# Substitutions in a minibinder against an Oceanobacillus SunI-like protein

The target was the sublancin immunity protein SunI-like PH domain-containing protein from Oceanobacillus.

Target sequence: MFDVKVIKEEDKIVIKWQLQKIKIPISEIMDVTNDESYAGEDKTANRIGYPYGTTDRIHIKTIKSNYIIYTSIGSVKEKILAFIENQH

Starting binder sequence: QNYEFFEADIDDEKFQKKINDLNKIINRLVDKVADKYPGDDKKRKKEVFKLIKIRLKIRFIIFLTFLANQ

Computed backbone of the complex, before any changes:
Amino acid sequence: MFDVKVIKEEDKIVIKWQLQKIKIPISEIMDVTNDESYAGEDKTANRIGYPYGTTDRIHIKTIKSNYIIYTSIGSVKEKILAFIENQH
Amino acid sequence: QNYEFFEADIDDEKFQKKINDLNKIINRLVDKVADKYPGDDKKRKKEVFKLIKIRLKIRFIIFLTFLANQ
């Protein structure tokens, strides 16, 4: 219930977590990586999710701002990548 | 307890700004707690948990205020 949810709406990735809703235009995404460093050392990133007790830290680099998604759902990165690939 | 209100899908720009600003404030406070208790995992978890509970309460208030203004 409290983990993040990621969906695609038209040309945007939509990240939902506990009343928070972040929309990222796919055209603005430059890179999507698993952050192997603890806490996703990018302190300027917009953090989504609860960092304690979760297993994955997905860093999304965009033209405007960066995001870190904290999740224990192992498929979230691949889901985001699939959404990006299907955009053309 | 029933957390079904977390499933609400709210597009309101002012509402989302309040949620995002709260999250940024809480994250900054969590970072300060991590710096304060670098070697004490139990105490750090306890203090972080207090901050998470505060975030939950304030998000609920933001949600109720939004509903009252509809």

Every structure and effect on binding described here was a prediction, presumably a sensible one, and none was measured.

Variant 1. The substitutions F5->Q and D9->N, made together in the starting design, were predicted to be severely damaging. In the binder's N-terminal loop, F5 had rested against target L19, and D9 had formed salt bridges with target K16 and K21. Neither new amide held a lasting contact, and the neighbouring binder residues Y3 and F6 lost touch with target F2. The loop seemed to have loosened, though the loss could not be assigned to either substitution alone. The starting sequence remained the working design.

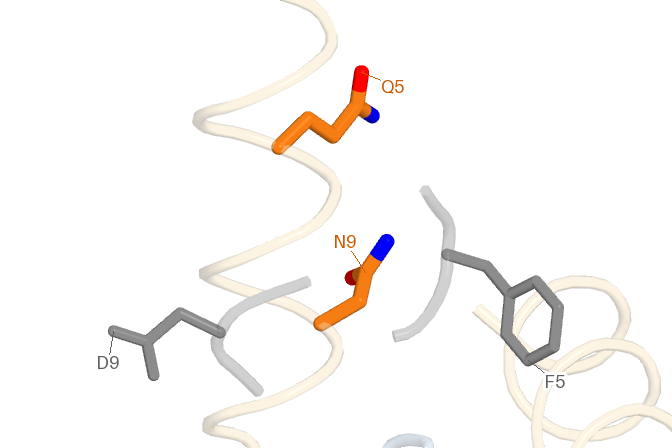
F5->Q and D9->N, with the old binder laid onto the new pose, old side chains in gray and new ones in orange; target residues, blue in close-ups, are too distant to be drawn here. Dashes in these pictures mark polar contacts in a single prediction; the text goes by what most predictions agree on, which may be fewer bonds.

Variant 2. With D11->T and N23->S, predicted affinity was much lower than for the working design. Binder D11, in the loop, had paired with target K21 and K23, while binder N23, on helix 1, had hydrogen-bonded to the backbone of target R47. Threonine lacks the charge and serine has a shorter reach, so either could have mattered. The variant could not be placed reliably on the target, leaving its new contacts unknown.

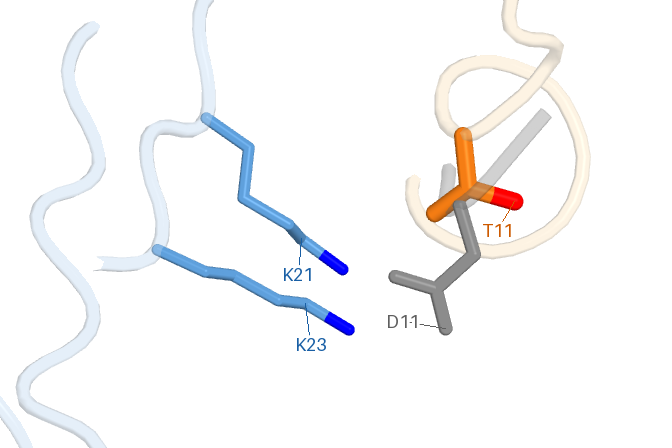
D11->T, shown with target K21 and K23.

Variant 3. N20->L on its own lowered predicted affinity sharply. Binder N20, on helix 1, had made a hydrogen bond to Q20 in a target strand, and with leucine no convincing bound arrangement emerged. Leucine is close to asparagine in size, but its side chain cannot form hydrogen bonds, which suggested that target Q20 needed a polar partner here.

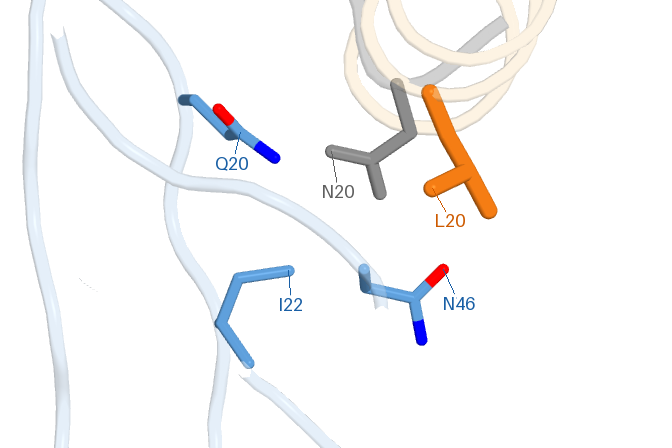
N20->L beside target Q20, I22 and N46.

Variant 4. The pair K24->R and N27->R was predicted to do heavy damage. On binder helix 1, K24 had only grazed target N46, whereas N27 had lain against target R47. An arginine at position 27 would bring a bulky positive group close to that target arginine. Repulsion was therefore plausible, but the variant's placement was uncertain and neither substitution was tested separately.

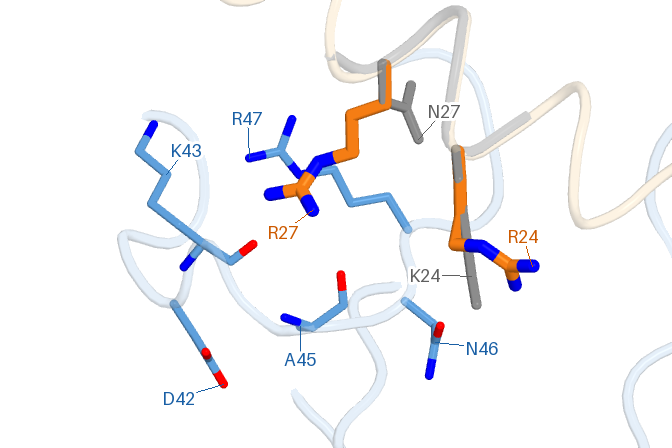
K24->R and N27->R, laid onto the earlier design's pose, with target D42, K43, A45, N46 and R47.

Variant 5. Combining D11->Y with V48->I gave a far lower predicted affinity. Tyrosine removed the loop carboxylate that had engaged target K21 and K23. On binder helix 2, V48 had touched target Y52, and isoleucine enlarged it by just one carbon. The lost charge looked the likelier cause on chemical grounds, although there was no dependable model of the complex to check this against.

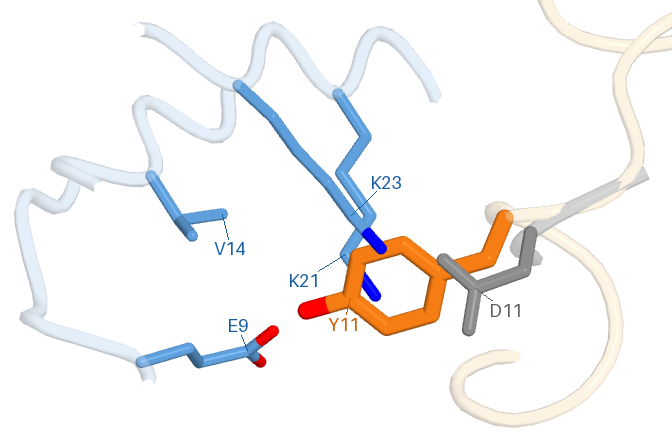
D11->Y, laid onto the earlier design's pose, with target E9, V14, K21 and K23.

Variant 6. Q16->D with I19->F was also predicted to be highly damaging. Binder Q16, on helix 1, had hydrogen-bonded to the backbone of target L19 and K21, and binder I19 had nestled against target L19 and Q20. Aspartate is shorter than glutamine and lacks its hydrogen-bond donor, while phenylalanine needs more room than isoleucine. Either might have spoiled the fit, and no trustworthy binding position was found.

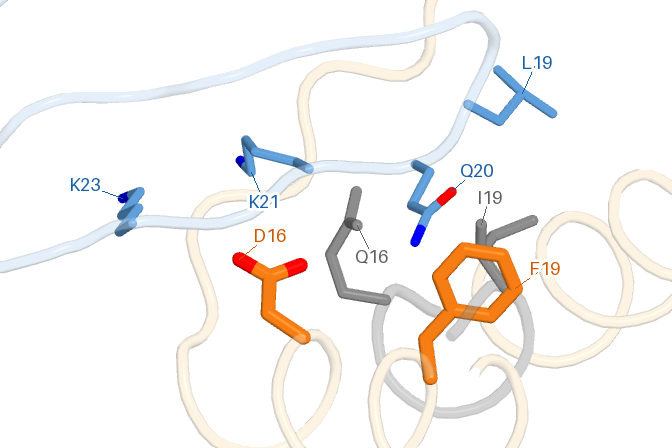
Q16->D and I19->F, with target L19, Q20, K21 and K23.

Variant 7. Predicted affinity was lower after the single substitution F15->L. The ring of binder F15, on helix 1, had reached target L19, but the leucine made no persistent contact with the target. As both side chains are hydrophobic, the difference probably lay in size and shape: a nonpolar residue has to reach its partner to help bury it.

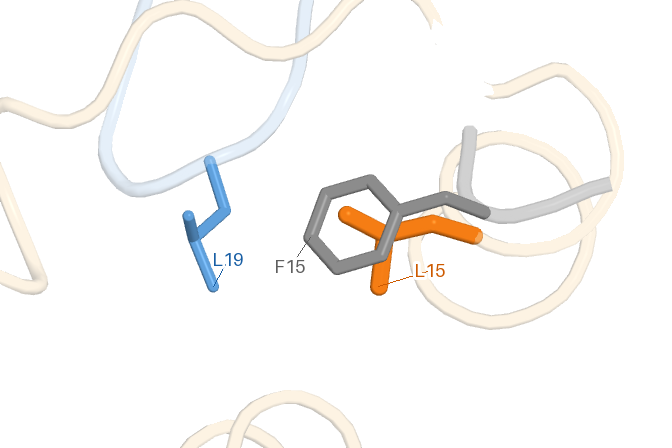
F15->L, shown with target L19.

Variant 8. D9->I together with I19->K brought a steep fall in predicted affinity. The first substitution took away the acid that had paired with target K16 and K21. The second put a positive charge where binder I19 had covered target L19 and Q20, close to target K21. Both lost attraction and the cost of burying a charge were possible explanations, but the modelled complex was too uncertain to show new contacts.

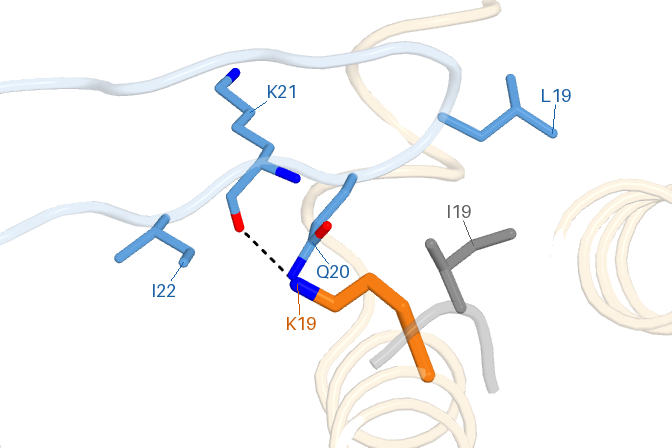
I19->K among target L19, Q20, K21 and I22.

Variant 9. F6->L with I26->W was predicted to be advantageous. In the binder loop, L6 kept the contacts that phenylalanine had made with target F2, Q18 and L19, and its backbone gained a hydrogen bond to that of target L19. On helix 1, I26 had had no regular partner, whereas the larger W26 reached target Y50. Binder R55 also gained a hydrogen bond to target Q18, while binder R59 left target W17. A better seated loop, new aromatic packing or both could have explained the gain. Both substitutions entered the working design.

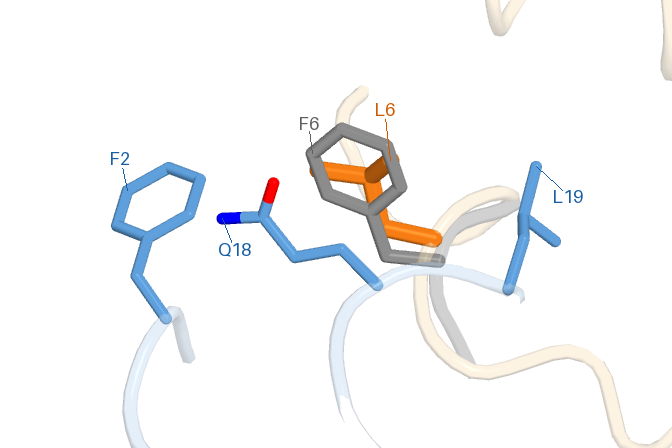
F6->L, with target F2, Q18 and L19.

Variant 10. Against this new working design, I10->M and N23->Y gave a much lower predicted affinity. Binder I10, in the loop, had made only glancing contact with target L19 and K21, while binder N23 had bonded to the backbone of target R47. A tyrosine ring may have been too large for the space that the small amide occupied. With no reliable placement of the variant, a contribution from methionine could not be excluded.

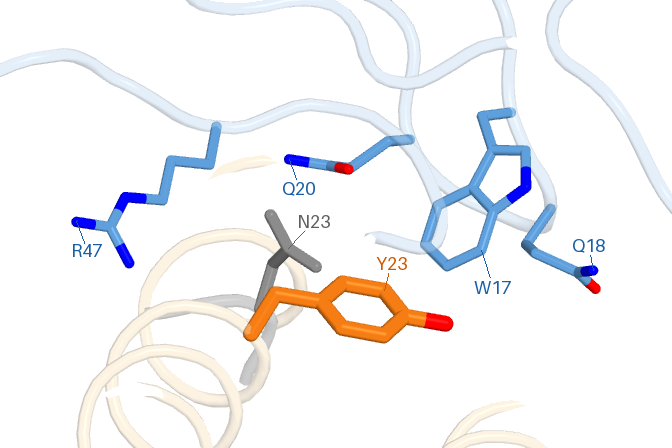
N23->Y, with target W17, Q18, Q20 and R47.

Variant 11. D11->L alone was predicted to be severely damaging. The aspartate had lain against target K21 and formed salt bridges with it and target K23, and without it the binder found no well-defined position. Threonine and tyrosine had fared similarly here, but each alongside a second substitution. This variant isolated position 11, and all three results fitted a need for negative charge beside those target lysines.

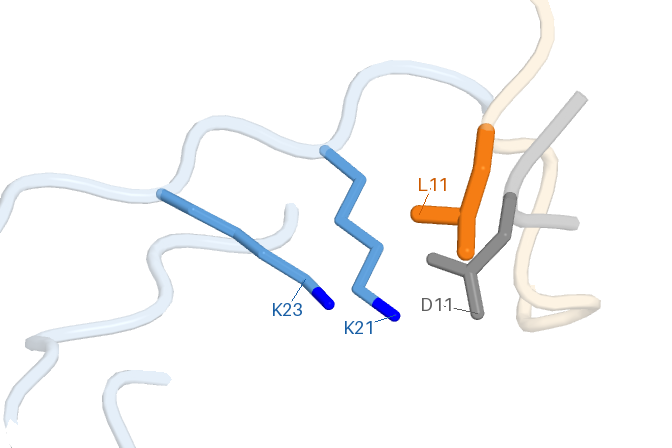
D11->L beside target K21 and K23.

Variant 12. R59->L alone raised predicted affinity. In the working design, this helix 2 arginine had only brushed target Q18 and L19, whereas the leucine settled against target L19. A compact nonpolar side chain probably suited that hydrophobic neighbour better than a long charged one. The gain came even though binder L6 lost its packing against target L19 and binder N23 lost its bond to the backbone of target R47. L59 was carried forward with L6 and W26.

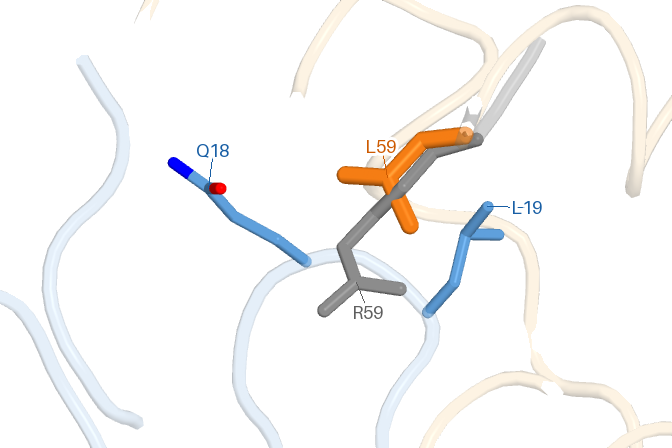
R59->L, shown with target Q18 and L19.

Variant 13. V48->L was predicted to be tolerated, with affinity about unchanged. Binder V48, on helix 2, had sat against target Y50 and Y52, while leucine only skimmed Y50. The thinner contact carried no evident cost, hinting that the exact packing here mattered little. The working design kept valine.

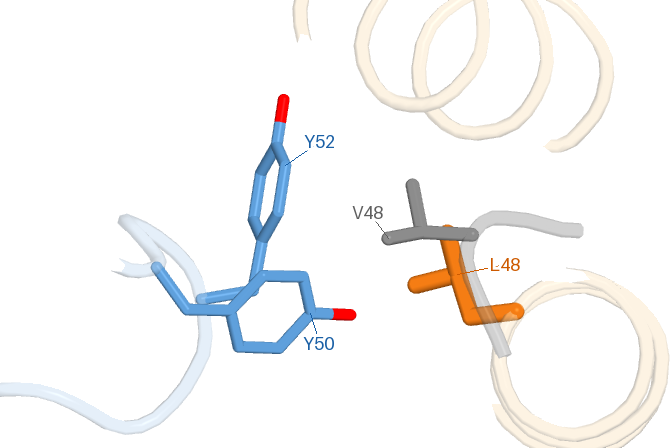
V48->L beside target Y50 and Y52.

Variant 14. With D9->N and I52->D, predicted affinity was higher. Binder N9 made a hydrogen bond to target K21 in place of the salt bridges to target K16 and K21, and D52 on helix 2 lay against target Y50 as isoleucine had. Binder L6 regained its packing with target L19 and binder W26 reached target P51, though other contacts disappeared, including that of binder R44 with target Y52. These exchanges did not clearly explain the gain. D9->N had also been part of variant 1, so the damage there may have owed more to F5->Q, although the backgrounds differed. N9 and D52 both joined the working design.

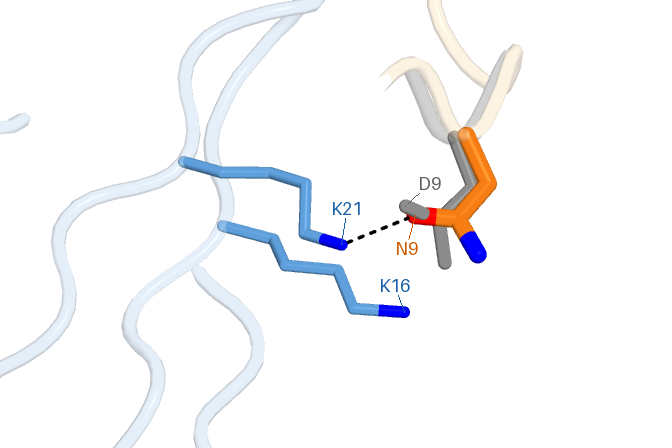
D9->N, with target K16 and K21.

Variant 15. L6->A and R55->Y together made predicted affinity far lower. Binder A6 still touched target Q18, but lost the packing with target F2 and L19 and the backbone hydrogen bond to L19. On helix 2, Y55 stayed against target W17 without the arginine's hydrogen bond to target Q18. Alanine was probably too small to seat the loop, but the lost polar contact could also have contributed. Neither substitution was kept.

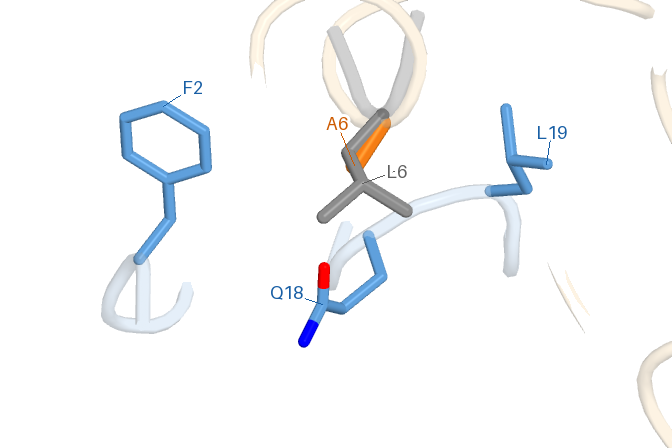
L6->A, shown with target F2, Q18 and L19.

Variant 16. The combination of Y3->R and N23->D was predicted to be damaging. Binder R3 met target F2 as the tyrosine had. Binder N23 had by now been hydrogen-bonding to target Q20, whereas D23 made only marginal contact with target W17 and Q20, perhaps because a carboxylate cannot donate a hydrogen bond. In the binder loop, L6 also lost its hold on target L19 and E7 its salt bridge to target K5, so the cause could have lain at either site. The working design stayed as it was.

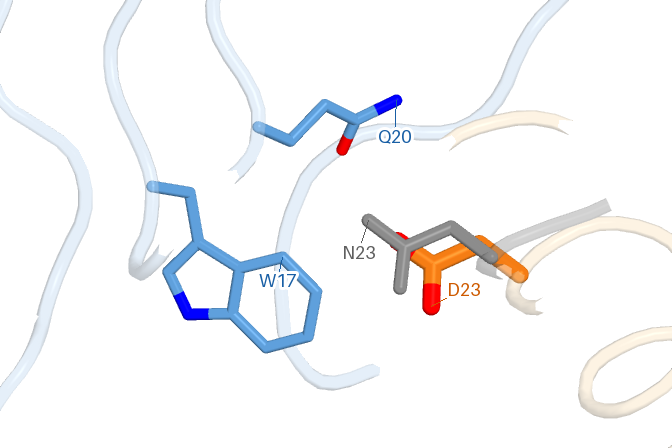
N23->D beside target W17 and Q20.

Variant 17. D31->H with L59->K produced a large drop in predicted affinity. On binder helix 1, the salt bridge from D31 to target R47 gave way to a hydrogen bond from H31 to target Y52. On helix 2, K59 bonded to target Q18 instead of covering target L19. The binder shifted on the target, its Y3 and L6 leaving target F2 and its F5 leaving target L19. The new polar contacts apparently did not make up for those lost. This agreed with the earlier preference for leucine over arginine at position 59, without isolating the lysine's effect.

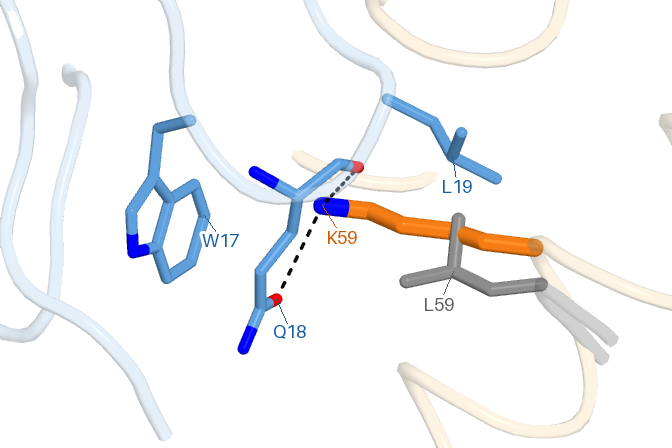
L59->K, with target W17, Q18 and L19.

The best design overall was variant 14, which carried F6->L, D9->N, I26->W, I52->D and R59->L. Its predicted affinity was far higher than that of the starting design, and its interface was modelled with confidence.

Final binder sequence: QNYEFLEANIDDEKFQKKINDLNKIWNRLVDKVADKYPGDDKKRKKEVFKLDKIRLKILFIIFLTFLANQ

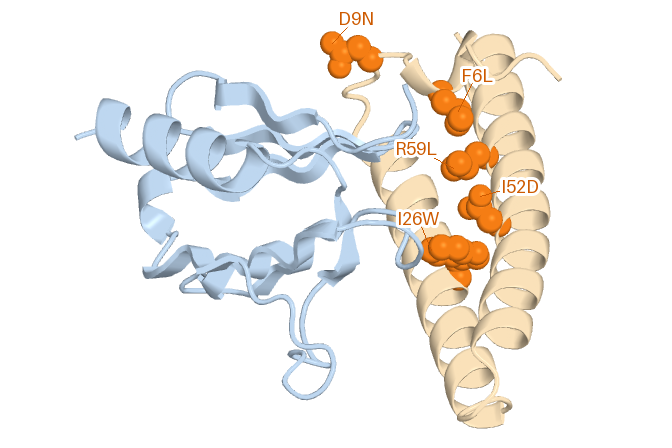
The whole final complex, with the target in pale blue, the binder in pale orange and the side chains that differ from the start as orange spheres.

The predictions favored a binder that surrounded target L19 with nonpolar side chains, supplied by F5, L6, F15, I19, L59 and F63. Single substitutions supported phenylalanine over leucine at position 15 and leucine over arginine at 59. Beside this patch they favored polar partners for the target strand, above all an acid at binder position 11 for target K21 and K23, and an amide at 20 for target Q20. The binder amides N9, Q16 and N23 added hydrogen bonds along the same stretch.

Elsewhere, the favored design set a large aromatic, W26, against target Y50 and P51, the acids E7 and D31 against target K5 and R47 respectively, and R55 against target W17 and Q18, though none of these was tested alone. Binder position 48 accepted valine or leucine, and 52 did not have to be hydrophobic. The predictions argued most directly against leucine at 11, 15 or 20. Less certainly, since the evidence came from paired substitutions, they argued against shrinking position 6 to alanine, putting polar or charged residues at 5 or 19, replacing the amides at 16 and 23, and bringing positive charge up to target R47.